# Mutating a nanobody against a YARHG domain protein

The target was a YARHG domain-containing protein from Devosia.

Target sequence: MLRGFVLTLALLAGTGAAMANCYEGLGCDDSAYFSKPQLRQLSCQSLWEVRNMIYQQNGYCFQSDRARKVFSNAGCWINDQGAVKLNVYERKNVATIAEVEKSRGCN

Starting nanobody, numbered sequentially along the chain: QVQLQESGGGLVQAGGSLRLSCAASERSFRFYTVGWFRQAPGREREFLAQIIRSGDSTYYAESVKDRTTISRDNAKNTVYLEMNNLNADDTGIYFCAAQLTSSPPEEERYRYWGQGTQVTVSS

Modelled complex:
């Protein structure tokens, strides 16, 4: 009596699990609201990186020369930043970081 | 951009100690989590230790935690790795690397890497 079935269901490596970016004193970018006082302790470069790591985590393909020098586009799939889906924490955090960047004169 | 420079490598006698430094000239270095990695010939690069920007939390690879200390001096823009009781398996290129998160160490999160310093353990 042959039991013809076997576990030939290929075990696809779980390669799509996004991992939240979590920061000392801020929390995780997809599950905590970042505080302005804590963000003000970061440099302009670090603020810019933290904000863009939210986009990278969500599949954004970076277009600017500056971003491409810092972030890999490997595995990205969204070319339009406006099309990147962000959860409520990520949307608020992007906005809060940008506000701190502006108030600090980062550029 | 953060440019990292390791120092303190070289020839060390078995049973001795390793003391490496990772320095950067950029003042923003003090905002980064710093990790140490090593790569022996023919092997994958392995994580050794990580320290968050405040220095209040450290993370060590299980295989080396009993003989390894990572520390930092933000006034000097420098992170240190000390490892005791060295043996031949500790021979390799030692890298420091920097990233922004305080998450448990994952090599893919480290964006800035030094060029590495060779450590050779002789018997």
């Amino acid at each position: 009596m042959l039991r013809g079935f076997v576990l030939t269901l290929a075990l696809l490596a779980g390669t799509g699990a996004a991992m939240a970016n979590c920061y000392e004193g801020l929390g995780c970018d997809d599950s905590a609201y970042f505080s302005k006082p804590q963000l003000r302790q970061l440099s302009c470069q670090s603020l810019w990186e933290v904000r863009n790591m939210i986009y990278q985590q969500n599949g954004y393909c970076f277009q600017s020369d500056r971003a491409r020098k810092v972030f890999s586009n490997a595995g990205c799939w969204i070319n339009d930043q406006g099309a990147v889906k962000l959860n409520v924490y990520e949307r608020k955090n992007v906005a809060t970081i940008a506000e701190v960047e502006k108030s600090r004169g980062c550029n | 951009q953060v440019q990292l420079q390791e120092s303190g490598g070289g020839l060390v006698q078995a049973g001795g100690s390793l003391r490496l430094s990772c320095a950067a000239s950029e003042r923003s270095f003090r905002f980064y989590t710093v990790g140490w990695f090593r790569q022996a010939p023919g092997r994958e690069r392995e994580f050794l230790a990580q320290i968050i920007r405040s220095g209040d939390s450290t993370y060590y690879a299980e295989s080396v935690k009993d003989r390894t200390t990572i520390s930092r001096d933000n006034a000097k823009n420098t992170v240190y790795l000390e490892m005791n009781n060295l043996n031949a398996d500790d021979t390799g290129i030692y890298f420091c690397a920097a990233q922004l998160t305080s998450s448990p160490p994952e090599e893919e999160r480290y964006r800035y890497w030094g060029q590495g310093t060779q450590v050779t353990v002789s018997s």

All structures and outcomes here were computed, and none has been tested by experiment.

## The middle of CDR3

The first mutant carried S103P, in the binder's CDR3 loop. Its parent, the starting design, had no reliable modelled position on the target, so Ser103 had no contacts to assign. S103P was predicted to impair binding. The mutant could not be placed reliably either, leaving no contacts to explain the difference, and Ser103 stayed.

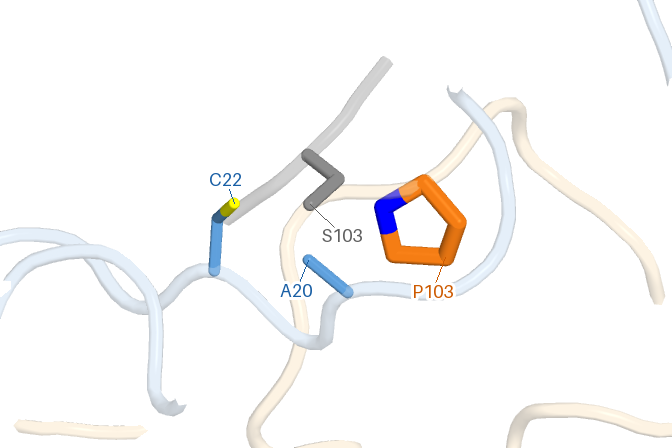
S103P near target Ala20 and Cys22, with the old side chain gray, the new one orange and target residues blue. Only one of the repeated predictions is pictured each time, with dashes for its possible hydrogen bonds; some don't hold up in repeat predictions, and the text doesn't count them.

S102I changed the neighbouring serine, which likewise had no assignable partners. With S102I in place, predicted binding rose sharply. The nanobody now took up a defined pose, with Ile102 resting against Cys22 and Glu24 in a target loop and forming a backbone-to-backbone hydrogen bond with Cys22. Isoleucine is nonpolar and favors an extended backbone, so it may have both covered this surface and aligned the bond. This mutant became the parent.

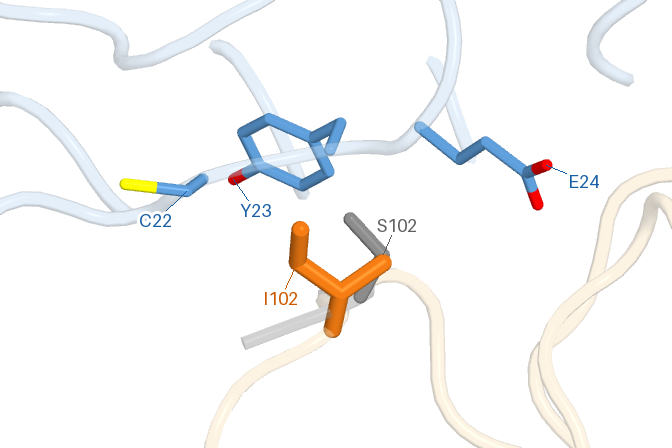
S102I beside target Cys22, Tyr23 and Glu24.

I102D put an aspartate where Ile102 had met the target's Cys22 and Glu24. The I102D variant was predicted to bind the target far worse. The defined pose disappeared, plausibly because a negative charge next to Glu24 brought repulsion while giving up nonpolar contact.

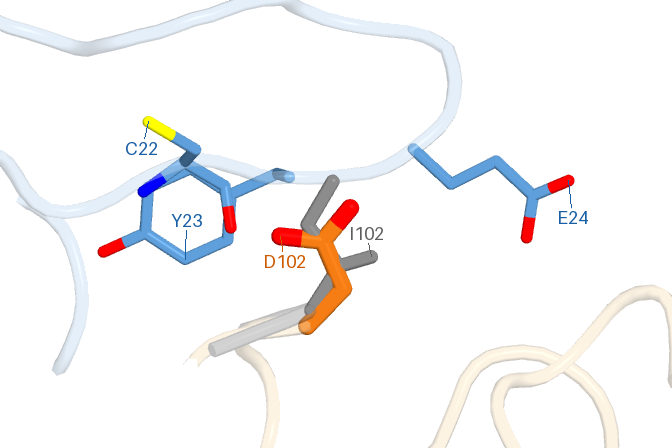
I102D beside target Cys22, Tyr23 and Glu24.

T101W replaced the binder's Thr101, which lay against target Tyr23. The mutation was expected to weaken binding a great deal. No dependable pose emerged. Tryptophan is much larger than threonine, and there may have been no room for it so close to the backbone pairing at position 102.

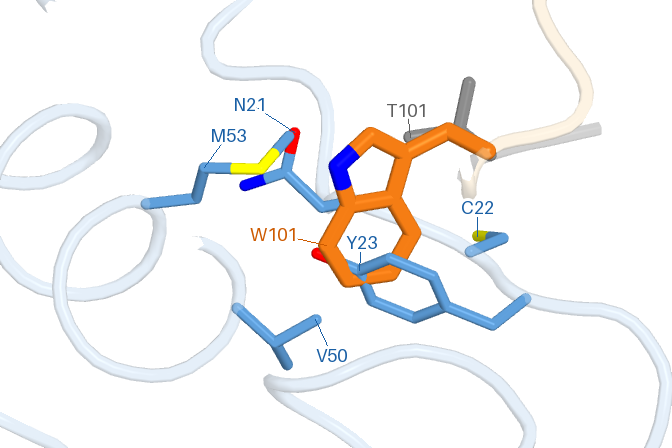
T101W laid onto the parent's pose, with target Asn21, Cys22, Tyr23, Val50 and Met53.

I102F exchanged Ile102, the binder's contact with target Cys22 and Glu24, for an aromatic residue. With I102F in place, expected binding fell steeply. The complex again became uncertain. Since phenylalanine is also nonpolar, the site seemed to select for shape as well, suiting a compact branched chain better than a broad ring.

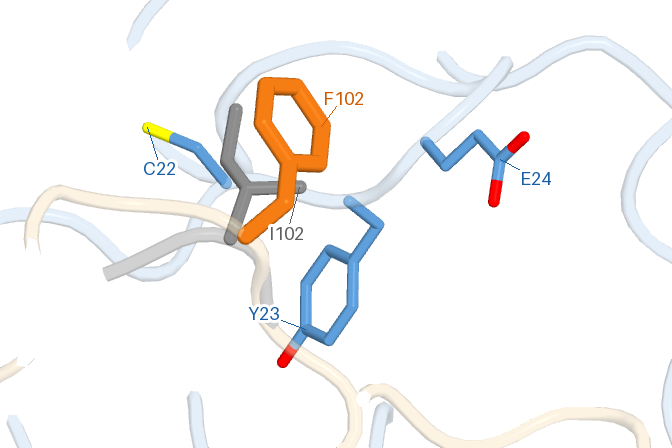
I102F beside target Cys22, Tyr23 and Glu24.

## Side chains in late CDR3 and CDR2

R109I replaced Arg109, a CDR3 residue that only grazed target Asn21. The R109I variant was modelled to bind the target much worse. It had no settled pose, a loss that so faint a contact did not explain. Arg109 may have mattered for the shape or charge of its own loop.

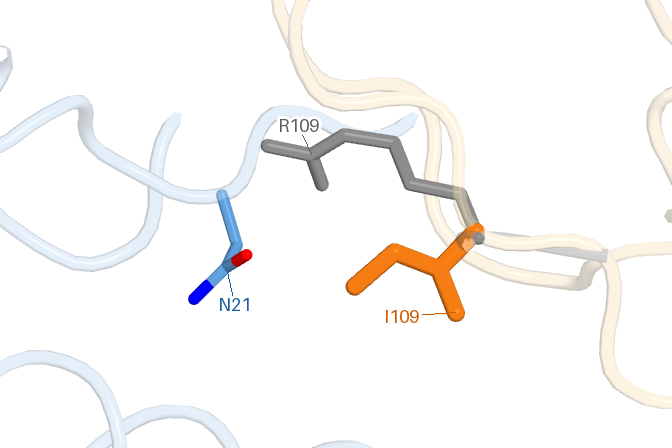
R109I laid onto the parent's pose, near target Asn21.

In the binder's CDR2, I52N replaced an isoleucine that leaned on target Glu24. I52N was predicted to impair binding, and the mutant could not be positioned with confidence. Glutamate has a nonpolar stem beneath its charged tip, and isoleucine likely covered that stem better than polar asparagine could.

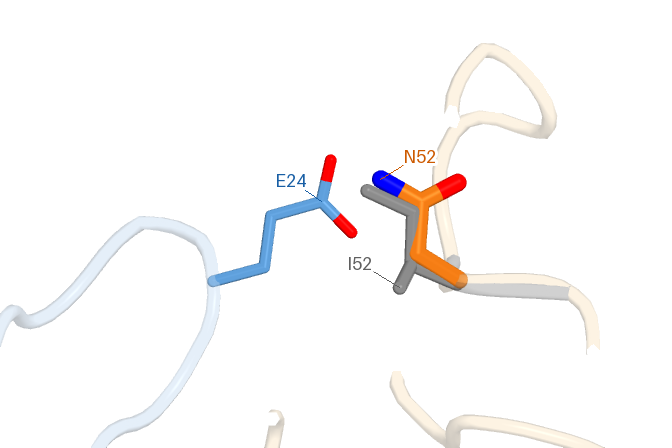
I52N laid onto the parent's pose, beside target Glu24.

R111G removed a well-connected CDR3 side chain. Arg111 had lain against the target's helical residues Glu49 and Val70, forming a salt bridge with Glu49 and a hydrogen bond to the Val70 backbone. With R111G in place, predicted binding dropped heavily. No clear pose survived. Glycine could supply neither the reach nor the charge, and its flexibility may also have loosened the loop, so Arg111 was retained.

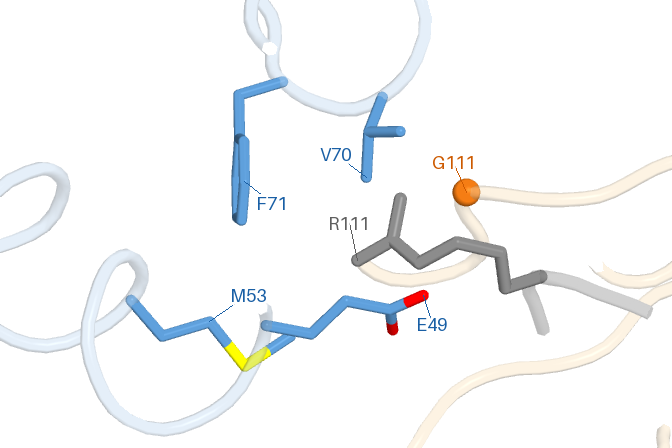
R111G with target Glu49, Met53, Val70 and Phe71.

## CDR2 and CDR1

R53P changed Arg53 in the binder's CDR2. This arginine had touched target Glu24, made a salt bridge with it and hydrogen-bonded to it through the backbone, while also bonding to target Gln38. The R53P variant was predicted to bind the target better. Pro53 kept only a close fit against Glu24, so the contacts alone did not account for the gain. Proline may have stiffened CDR2 in a useful shape, and exposed salt bridges often contribute little because water competes for both partners. R53P joined S102I in the parent.

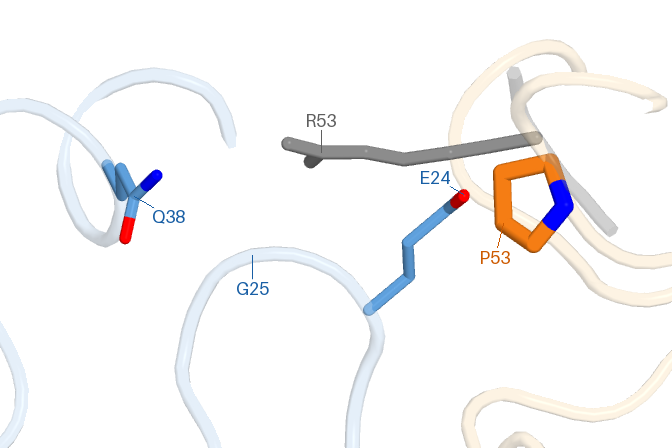
R53P with target Glu24, Gly25 and Gln38.

S54R altered the next binder residue, Ser54, which hydrogen-bonded to target Glu24 through both its backbone and its side chain. S54R was expected to impair binding severely. Arg54 formed a salt bridge with Glu24, but the serine's hydrogen bonds vanished, and the binder's Ile52 and Asp56 no longer lay close to that glutamate. The long side chain seemed to hold CDR2 away from the target, at a cost that neither the new charge pair nor relief from Asp56's like charge repaid.

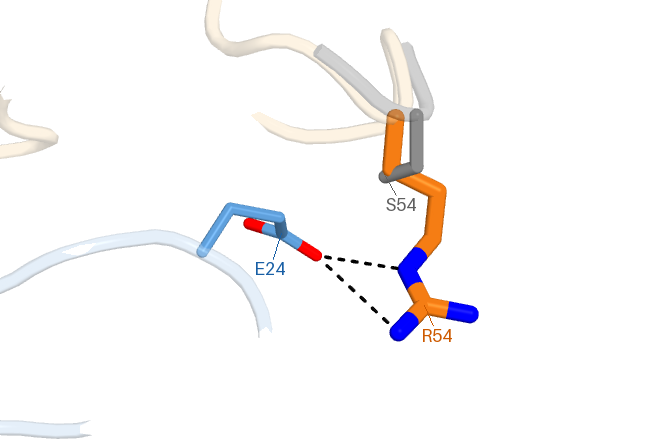
S54R beside target Glu24.

Y32F removed the hydroxyl from Tyr32 in the binder's CDR1, a residue that hydrogen-bonded to Ser46 on a target helix. With Y32F in place, computed binding rose. Phe32 only brushed Ser46, while the binder's Tyr112 now nestled against target Glu49. The lost bond may have been worth little, and dropping it perhaps let CDR3 settle closer to the helix. The parent now carried S102I, R53P and Y32F.

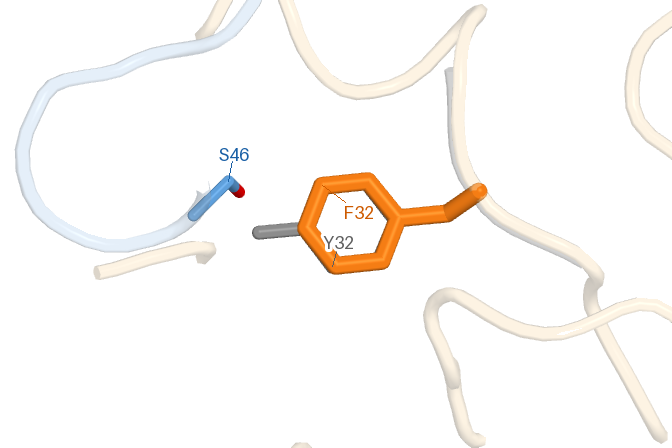
Y32F beside target Ser46.

## The target's loop around Tyr23

T101L put leucine in place of the binder's Thr101, which sat against target Tyr23. The T101L variant was expected to bind the target worse. Leu101 kept that contact and reached target Asn21, and the binder's Ile102 also came to touch Tyr23, so the extra contact brought no benefit. Taken with T101W, this suggested that the position preferred a small residue, or one branched near the backbone as threonine is.

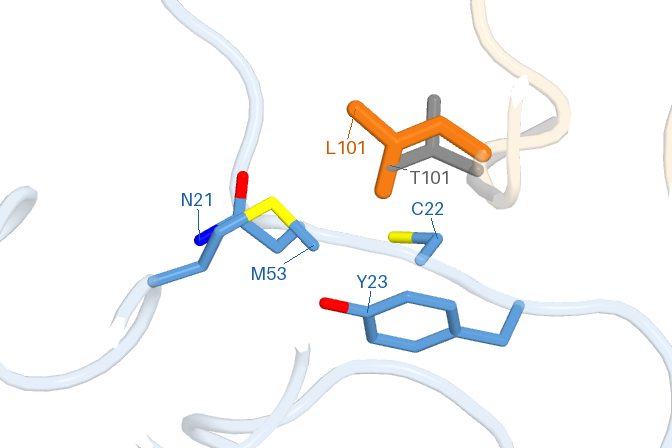
T101L with target Asn21, Cys22, Tyr23 and Met53.

I102L swapped Ile102, which lay against target Cys22 and Glu24 and paired backbones with Cys22, for its isomer. I102L was predicted to weaken binding. Leu102 preserved those interactions and added Tyr23, but the nanobody shifted, and its Thr101 met target Met53. Leucine branches one carbon farther out, which may have forced a less favorable seating. Serine, aspartate, phenylalanine and leucine had all fallen short of isoleucine, pointing to a need for both its nonpolar character and its shape.

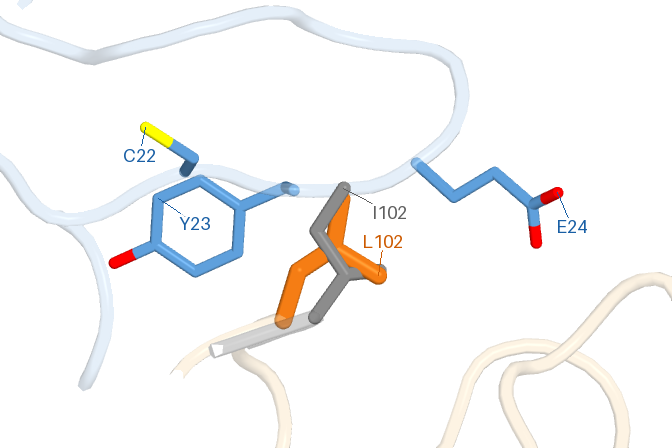
I102L beside target Cys22, Tyr23 and Glu24.

S54N offered another polar side chain in place of the binder's Ser54, with its backbone and side-chain hydrogen bonds to target Glu24. With S54N in place, predicted binding fell. Asn54 touched Glu24 and hydrogen-bonded to it, but the backbone bond was gone, and Ile52 and Asp56 again drew away. As with arginine, a residue larger than serine appeared to prevent CDR2's close approach.

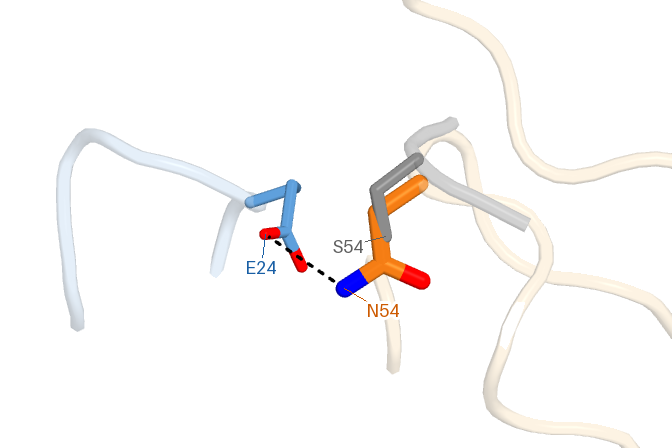
S54N beside target Glu24.

## CDR3 and the target's helical surface

Y112K replaced the binder's Tyr112, which rested on target Glu49 and hydrogen-bonded to it. The Y112K variant was predicted to bind the target worse. Lys112 made a salt bridge with Glu49, and the binder's Leu100 gained contact with target Met53. With Arg111 already pairing with Glu49 in the parent, another positive charge probably offered less than the tyrosine's ring and hydroxyl.

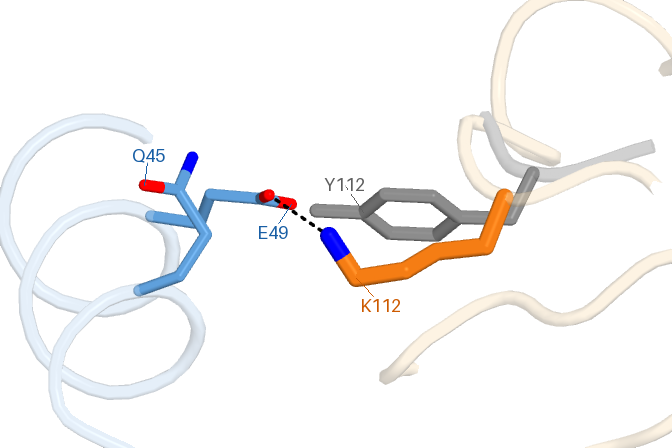
Y112K with target Gln45 and Glu49.

L100I changed the binder's Leu100, which spanned Tyr23 in the target's loop and Ser46 and Glu49 on its helix. L100I was expected to impair binding. Ile100 still touched Tyr23 but traded Ser46 and Glu49 for Val50 and Met53. Although the new partners were more nonpolar, leucine's shape seemed to fill the space better. The preference between the two isomers was thus the reverse of that at position 102.

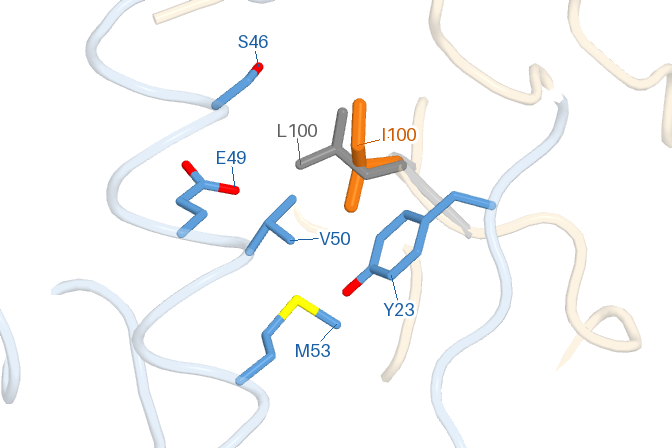
L100I with target Tyr23, Ser46, Glu49, Val50 and Met53.

R109Q put a neutral polar residue in place of the binder's Arg109, with its glancing contact to target Asn21. With R109Q in place, modelled binding declined. The pose moved, and Gln109 only skimmed target Met53. Direct contacts again explained little. Both replacements at this position had removed a positive charge, so an indirect electrostatic or structural role remained plausible.

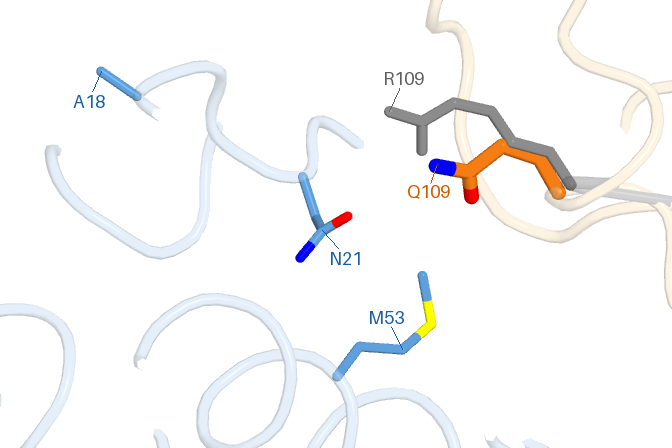
R109Q with target Ala18, Asn21 and Met53.

## What this target wants from a binder

The best design carried Y32F, R53P and S102I. It had a confidently modelled interface and was predicted to bind far better than the start.

Final sequence: QVQLQESGGGLVQAGGSLRLSCAASERSFRFFTVGWFRQAPGREREFLAQIIPSGDSTYYAESVKDRTTISRDNAKNTVYLEMNNLNADDTGIYFCAAQLTISPPEEERYRYWGQGTQVTVSS

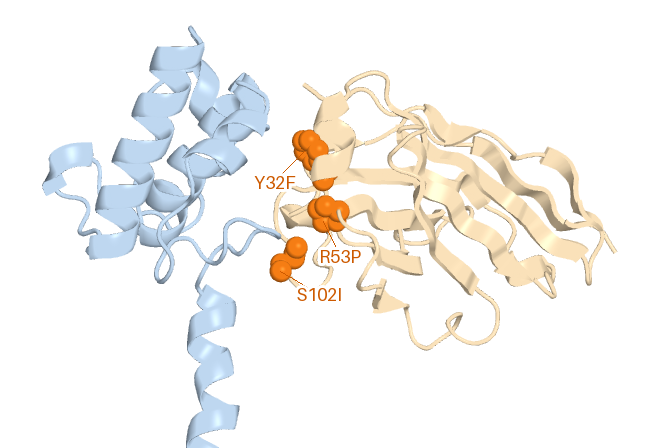
The final complex, with the target pale blue, the binder pale orange and side chains that differ from the start shown as orange spheres.

The predictions favored a close fit to the target's loop from Cys22 to Glu24. In CDR3 that meant isoleucine at 102, with its backbone bonded to Cys22, small threonine at 101 against Tyr23, and leucine at 100 bridging loop and helix. In CDR2 they favored surrounding Glu24 with nonpolar Ile52, rigid Pro53 and small, hydrogen-bonding Ser54.

At target Glu49, the preferred partners were the long, positive Arg111, which also reached Val70, and the aromatic Tyr112. Phenylalanine was favored over tyrosine at binder position 32, and Arg109 was worth keeping despite its minimal contact. The binder's Arg30 hydrogen-bonded to target Gln41 and its Phe31 lay against Gln41 and Leu42, but neither was varied.

The predictions argued against bulk at 54 and 101, an acid or a ring at 102, proline at 103, and treating leucine and isoleucine as interchangeable. They also discouraged adding positive residues merely because a glutamate was near: the new salt bridges at 54 and 112 each displaced a fit that was predicted to bind better.